Scientist: Here is the target, UPF0102 protein JOZ60_06690 from a Verrucomicrobiota bacterium: MGEKIAADYLRRNGFRILYKNFRSRRGGEIDLVCRDRREETLVFVEVKTRTTDAFGPPYAGLIQAQQDRIIQGAKEWLRLLNDPRVPYRFDVVEVLLKPTTRVHLIRGAFQMPDDIYW

And here is the starting design, a 69-residue minibinder: MKLEERVERIKERFKKRGLDKSKILEIAKSLGKEEEVKELLKQYEESKDKIEIIVAYYYLAKLLGIDID

Predicted starting complex, target first:
């Protein structure tokens, strides 16, 4: 449910959804692979859904293990494209379902740690 | 390799397998995936963005069980 809300939000904001729920044998995990058409950038999106706002700020960041799975998936996509100059970034979309639906896009939520081996 | 070359190599592999739009839809129907493939083809047929095209072909190949490597 949160992923559909996030996808709809992204489409309204100039993104094209290219691939949903990417999972690989190498441990790659990406909720949404998108094209930000305004920035001409490939965007790897993690969707964080919360059912209440009672427990702290809207966005607390991603733990390293989750970042690593997204990074692995991103490297696989970038290898498929076989062009290391493709602009890309990592975004987080936070979906808060209660008391009303709210969506927050965090652009560039984290960075690729080392791109020597791509 | 430039993205244009990547697109052309993928298109050539589809062509060598006899996979035009009509054949792709025929296979999709036999696999029970016609609606998904129709939507994918519609969304990407008019794209001029090489990245969108490449990802679309990869997604299409995965849906149809086709190796494009």
């Amino acid at each position: 449910m949160g992923e559909k809300i996030a996808a709809d939000y992204l489409r309204r904001n100039g993104f094209r959804i290219l691939y949903k729920n990417f999972r690989s044998r190498r441990g790659g995990e990406i909720d949404l692979v998108c094209r930000d058409r305004r920035e001409e950038t490939l965007v790897f999106v993690e969707v964080k859904t919360r059912t209440t706002d009672a427990f702290g700020p809207p966005y607390a960041g991603l733990i390293q293990a989750q970042q690593d799975r997204i990074i692995q998936g991103a490297k696989e996509w970038l290898r498929l494209l076989n062009d290391p100059r493709v602009p890309y970034r990592f975004d987080v979309v936070e979906v808060l379902l209660k008391p009303t639906t709210r969506v927050h896009l965090i652009r560039g939520a984290f960075q690729m740690p080392d791109d020597i081996y791509w | 390799m430039k993205l244009e070359e990547r697109v052309e190599r993928i298109k050539e592999r589809f062509k060598k397998r006899g996979l035009d739009k009509s054949k792709i839809l025929e296979i999709a129907k036999s696999l029970g995936k016609e609606e998904e493939v129709k939507e994918l083809l519609k969304q990407y047929e008019e794209s001029k963005d090489k990245i969108e095209i490449i990802v679309a072909y990869y997604y299409l190949a995965k849906l149809l069980g086709i190796d494009i490597d």

Where do they meet?

Colleague: Binder helix 4 lies across target L18, Y19, W77, L80 and L81, with helix 1 alongside L80 and L81. Binder D49 and E52 form salt bridges with target R35 and R37, respectively. All structures and outcomes here come from computation, not experiment.

Scientist: Each trial modifies the best design so far and is compared with it. Does E4->D improve binding?

Colleague: No, predicted binding is on a par, so E4 stays. Neither acid makes a lasting target contact from this spot in helix 1.

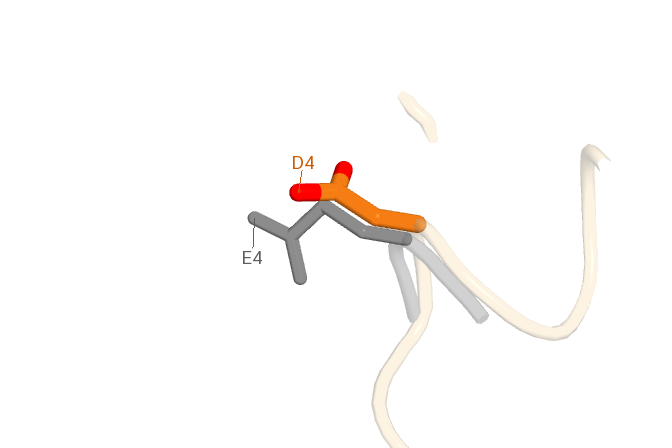
E4->D, with no target residue near enough to draw; close-ups show old side chains in gray, new ones in orange and target residues in blue. Here and below, any dashes link polar atoms that lie close in one sampled model; some don't hold up in repeat predictions, and the text doesn't count them.

Scientist: What follows from R6->Y with V55->T?

Colleague: Decline, the prediction says, so both are dropped. In helix 1, Y6 loses arginine's hydrogen bond to the target's L80 backbone. In helix 4, the more polar T55 keeps target L18 and W77 but loses Y19. Either could be responsible.

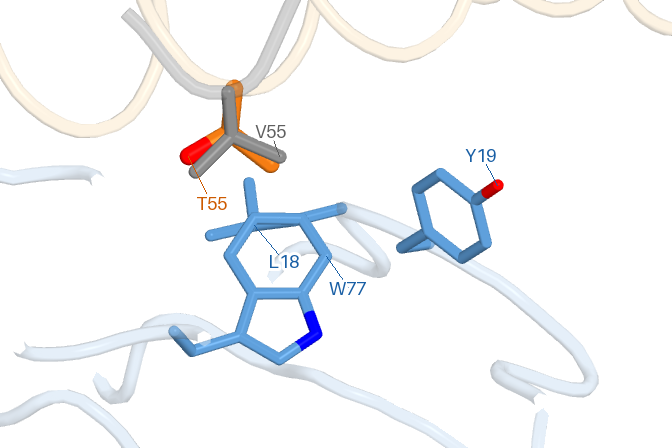
V55->T beside target L18, Y19 and W77.

Scientist: Is binding diminished by V55->F?

Colleague: No, it is predicted to be enhanced, and F55 is carried forward. The ring keeps valine's partners and also reaches target V33, L42 and L81, apparently filling more of a hydrophobic pocket.

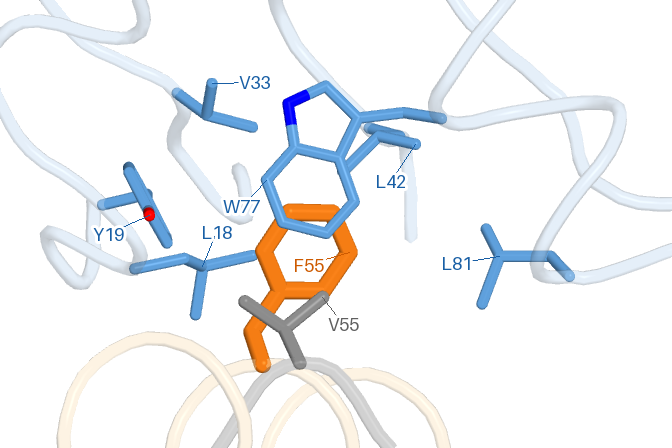
V55->F among target L18, Y19, V33, L42, W77 and L81.

Scientist: Does Y44->I leave binding increased, decreased or unchanged?

Colleague: Greatly increased in the model, so I44 is kept. Neither residue at this helix 3 position steadily touches the target, and binder L3 even loses target D83. The contacts don't explain the gain.

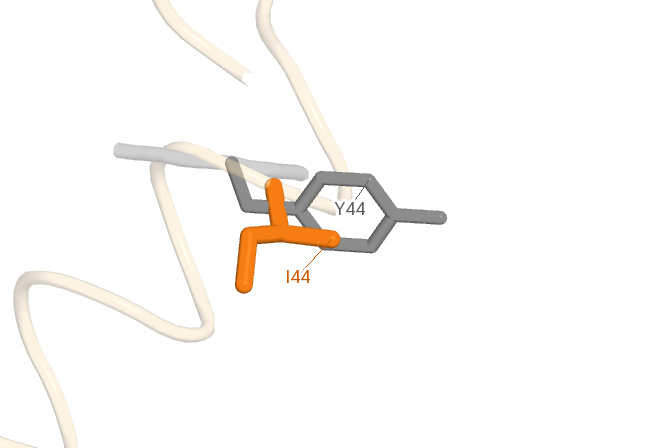
Y44->I, with no target residue close enough to show.

Scientist: Does F55->V improve on that design?

Colleague: No, predicted binding declines sharply, and F55 stays. Valine holds only target L18 and W77, while binder Y59 and K62 lose target K20. In this design the ring seems to help seat helix 4.

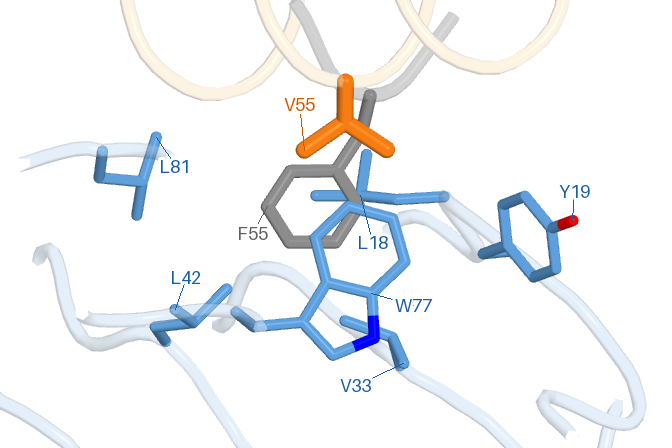
F55->V among target L18, Y19, V33, L42, W77 and L81.

Scientist: What is the consequence of E36->D?

Colleague: Essentially none is predicted, so E36 remains. Neither acid engages the target consistently from helix 3 here.

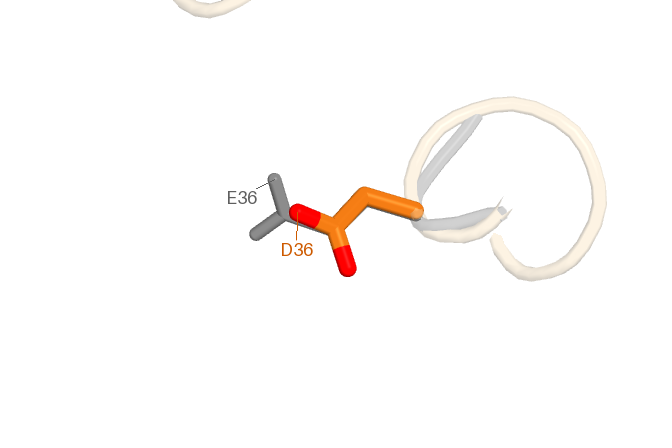
E36->D, with no target residue within drawing range.

Scientist: Do I51->L, E52->D, F55->M and K62->A together diminish binding?

Colleague: Yes, severely, by prediction, and none is kept. The original helix 4 residues touch target R35, R37, Y19 and the hydrophobic pocket. The variant cannot be placed reliably on the target, so its contacts are unknown and no single substitution can be blamed.

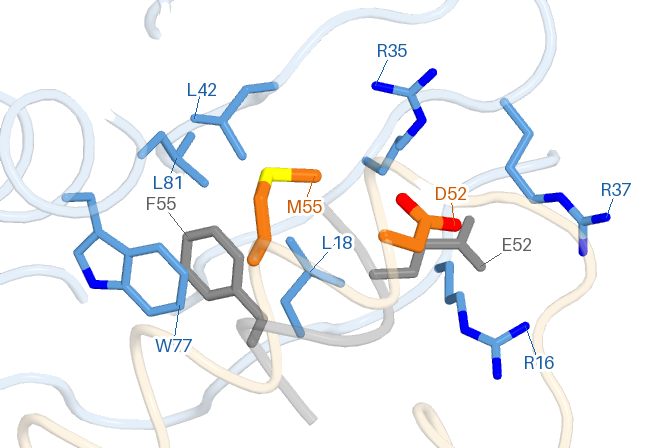
F55->M and E52->D near target R16, L18, R35, R37, W77 and L81.

Scientist: How would you classify I51->F with Y59->L?

Colleague: Predicted binding is greatly decreased, so both are discarded. F51 adds target L42 and L81 to isoleucine's R35 and V86, while L59 trades target K20 for W77. Binder L3 loses target L81, and binder R6 moves its hydrogen bond from L80 to L81. The extra bulk may displace helix 1.

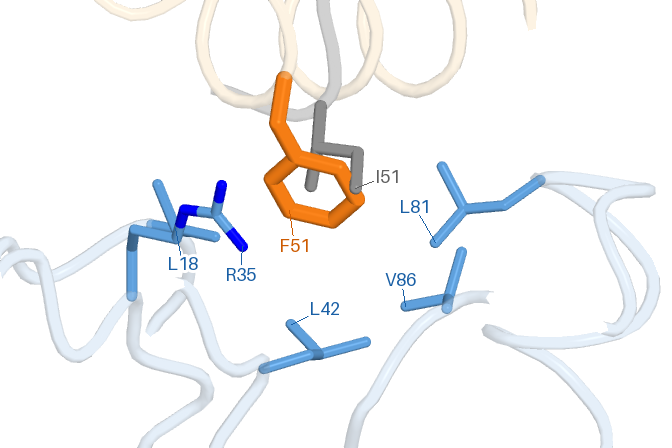
I51->F beside target L18, R35, L42, L81 and V86.

Scientist: Does the combination R6->K, K42->S, Q43->Y and K62->N improve binding?

Colleague: Yes, predicted binding improves, and all four go forward. K6 preserves the hydrogen bond to the target's L80 backbone, and binder position 42 still has no regular partner. Y43 lies against target R16, where glutamine made a hydrogen bond. N62 keeps target Y19 but gives up lysine's backbone bonds. Binder E39 and E52 gain salt bridges to target R11 and R16, respectively. These may help, but the credit belongs to the set.

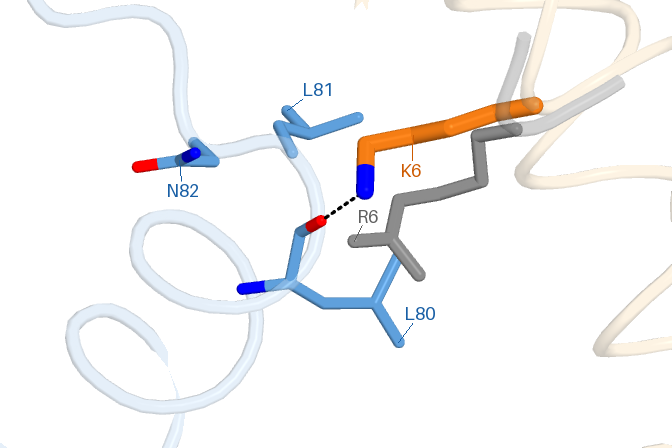
R6->K next to target L80, L81 and N82.

Scientist: A verdict on I51->Q?

Colleague: Decline. The predicted loss is large, so I51 stays. Isoleucine rests against target R35 and V86, whereas glutamine only grazes R35 and D83, and binder K6 loses its backbone bond. A branched hydrocarbon probably fits against valine and arginine's aliphatic stem better than a flexible, polar side chain does.

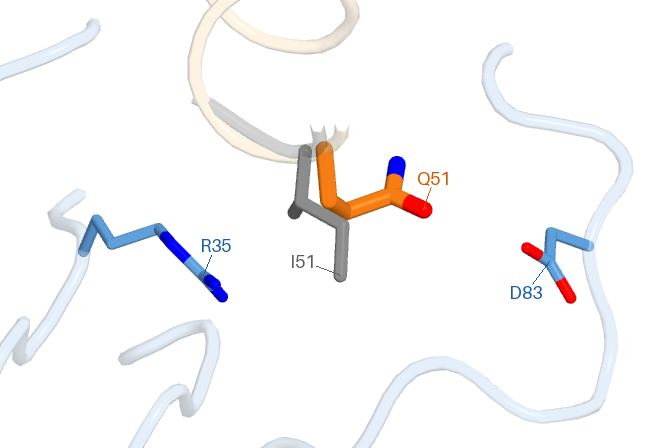
I51->Q near target R35 and D83, with the old binder superimposed on the new pose.

Scientist: Is binding diminished by S30->E, V37->A, F55->A and L60->I?

Colleague: Yes, it is predicted to be weaker, and the set is dropped. A55 loses target V33, L42 and L81, and binder Y58 loses target W77. The emptier pocket is a plausible cause, though the other substitutions, which have no stable target contacts, could affect the binder's fold.

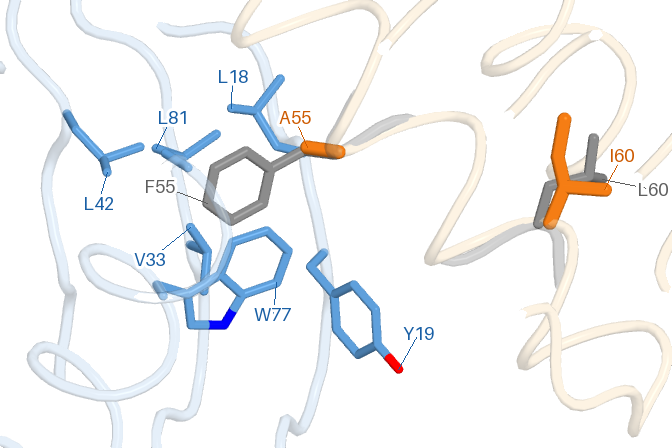
F55->A and L60->I, with target L18, Y19, V33, L42, W77 and L81.

Scientist: How do you classify L3->N, K6->Y, D49->A and I51->M together?

Colleague: As a large predicted decrease, so none is retained. N3 only brushes target L81, Y6 lacks the bond to the target's L80 backbone, and A49, in the loop before helix 4, cannot pair with target R35. M51 reaches further, to target L42 and L81, but the lost polar links may outweigh that.

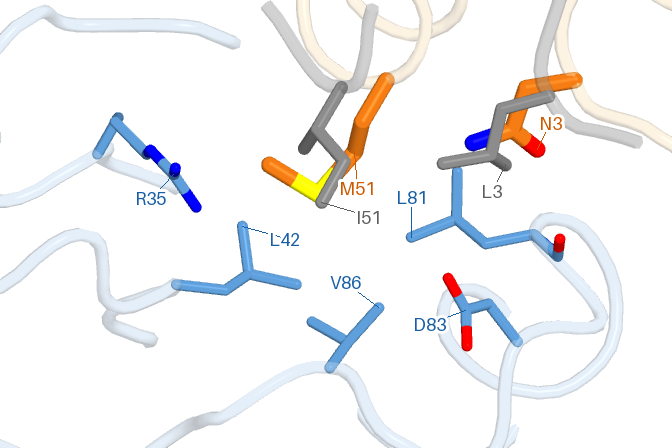
I51->M and L3->N near target R35, L42, L81, D83 and V86.

Scientist: Is binding improved by E39->D with Y58->W?

Colleague: No, it falls steeply in the prediction, and both are dropped. The shorter D39 misses target R11. W58 adds target L81 to tyrosine's W77 and L80, but binder L3 loses L81 and binder E52 loses target R16. Tryptophan may crowd this edge, though its effect isn't isolated.

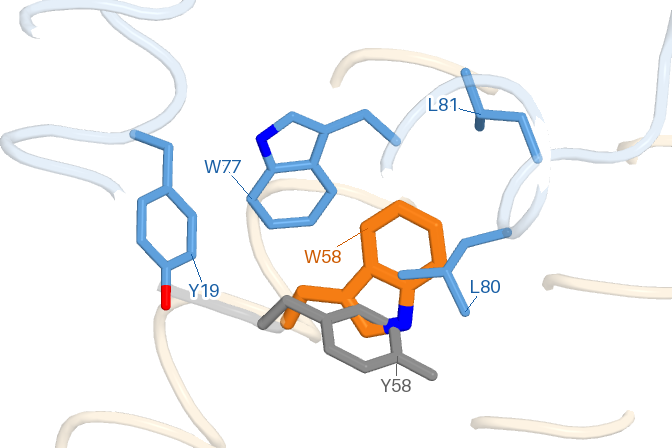
Y58->W beside target Y19, W77, L80 and L81.

Scientist: What comes of L3->V, E36->L, L40->Q and A56->L?

Colleague: Little or no predicted change, so the best design so far stands. V3 loosens contact with target L81, L36 loses a salt bridge to target K20, and Q40, like leucine, only skims target L18. L56 meets L18 more fully than alanine does. Binder E39 loses target R11 while binder E46 gains target R16, so gains and losses may cancel.

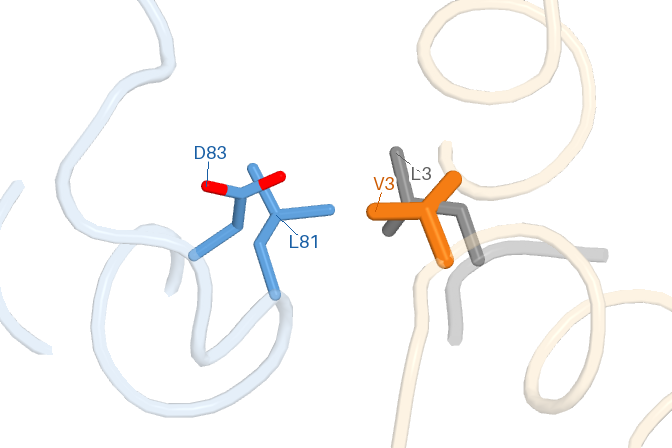
L3->V near target L81 and D83.

Scientist: Do R9->L and L40->S diminish binding?

Colleague: No, the model has it enhanced, and both are kept. Position 9 in helix 1 stays clear of the target, and S40 gives up a faint contact with target L18. Binder Y43 now lies against target I17 and hydrogen-bonds to its backbone. The smaller serine may let helix 3 settle closer, but either substitution could matter.

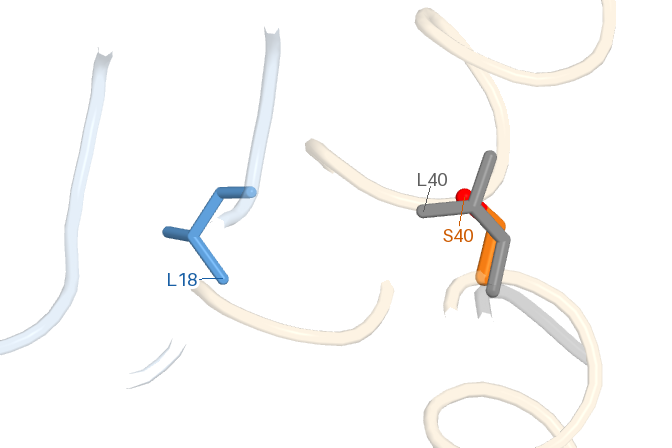
L40->S near target L18.

Scientist: Increased, decreased or unchanged for K6->R, E39->F, E52->K and Y58->F?

Colleague: Heavily decreased, by prediction, so all are discarded. No trustworthy binding arrangement emerges. F39 removes the acid facing target R11, and K52 puts a positive charge where glutamate paired with target R16 and R37. Repulsion is a reasonable suspect, though untested alone.

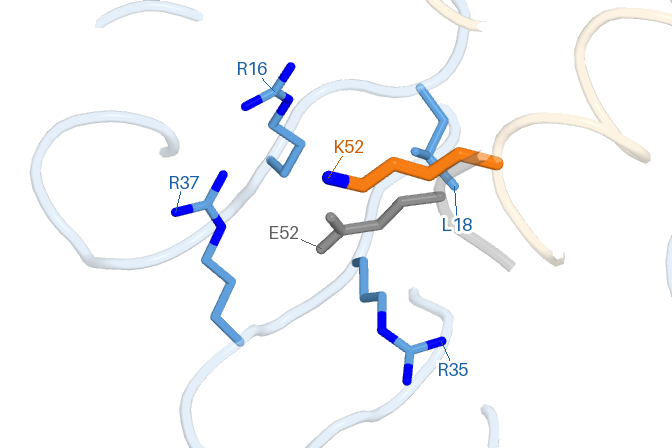
E52->K with target R16, L18, R35 and R37.

Scientist: Does K6->I with E39->D, I51->E and E52->D improve binding?

Colleague: No, predicted binding declines, and none is kept. I6 cannot make lysine's bond to the target's L80 backbone. E51 pairs with target R35 but sits near target D83, a like charge, and D52 swaps target R37 for R35. D39 does reach target R11 here, so aspartate isn't always too short.

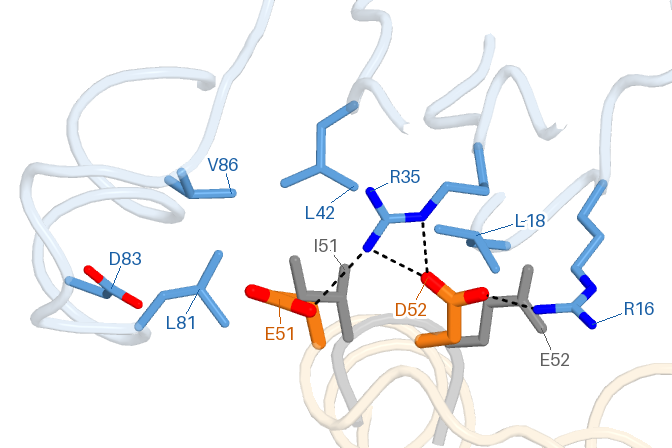
E52->D and I51->E near target R16, L18, R35, L81, D83 and V86.

Scientist: And the consequence of F55->V in the current design?

Colleague: Next to none is predicted, and F55 stays. Valine keeps target L18, Y19 and W77 but loses V33, L42 and L81. Binder Y59 gains target L18 and binder E36 pairs with target K20, which may compensate. The same substitution is very costly in the earlier design, so the ring's value seems to depend on its surroundings.

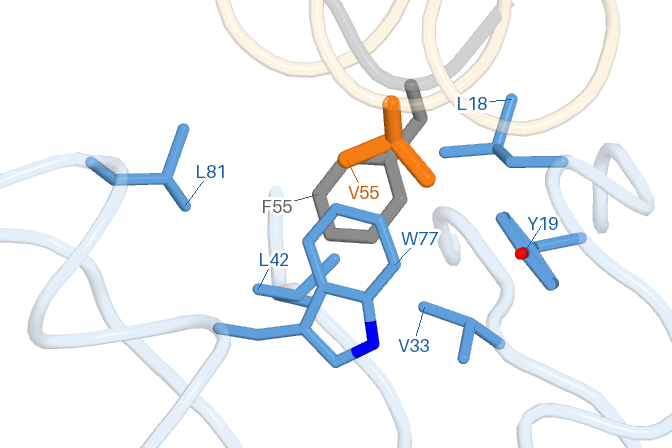
F55->V with target L18, Y19, V33, L42, W77 and L81.

Scientist: Is binding diminished by E52->D with Y59->E?

Colleague: Yes, diminished in the prediction, so neither is kept. D52 again trades target R37 for R35, and binder I51 loses R35. E59 still touches target Y19 and bonds to K20's backbone, but lacks tyrosine's broad ring. Either change could account for the loss.

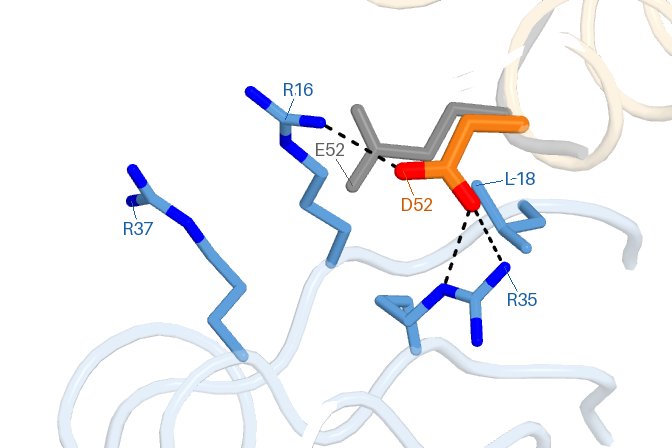
E52->D among target R16, L18, R35 and R37.

Scientist: Which design is best overall?

Colleague: The one carrying R6->K, R9->L, L40->S, K42->S, Q43->Y, Y44->I, V55->F and K62->N. It is predicted to bind far better than the start, with a confidently modelled interface: MKLEEKVELIKERFKKRGLDKSKILEIAKSLGKEEEVKESLSYIEESKDKIEIIFAYYYLANLLGIDID

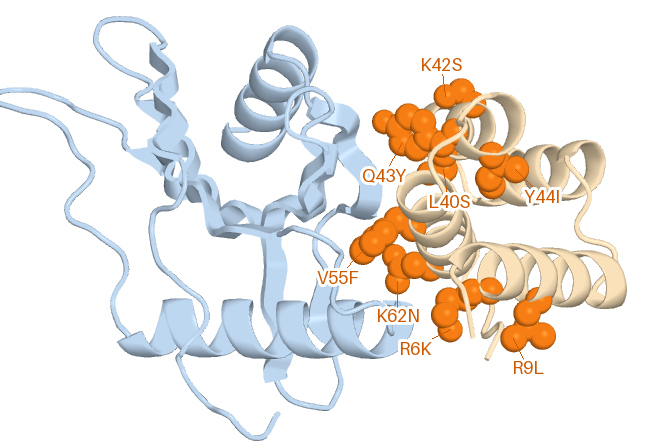
The final complex, with the target pale blue, the binder pale orange and side chains that differ from the start as orange spheres.

Scientist: So what does this target want from a binder?

Colleague: The predictions favor a hydrophobic center on helix 4: F55 against target L18, Y19, V33, L42, W77 and L81, although valine suffices in one setting. Around it they favor I51 on target R35 and V86, I54 on L81, and tyrosines at 58 and 59 on W77 and Y19, respectively.

At the rim they favor acids facing target arginines: binder E39 with R11, D49 with R35, and E52 with R16 and R37. Binder K6 donates a hydrogen bond to the target's L80 backbone, and binder Y43 lies along target R16 to L18. I44 helps greatly without touching the target.

They argue against glutamine at 51 and, on evidence from combined substitutions only, against other replacements there, shortening or reversing the charge at 52, tryptophan at 58, and tyrosine or isoleucine at 6. Touching more of the target does not by itself bring better predicted binding.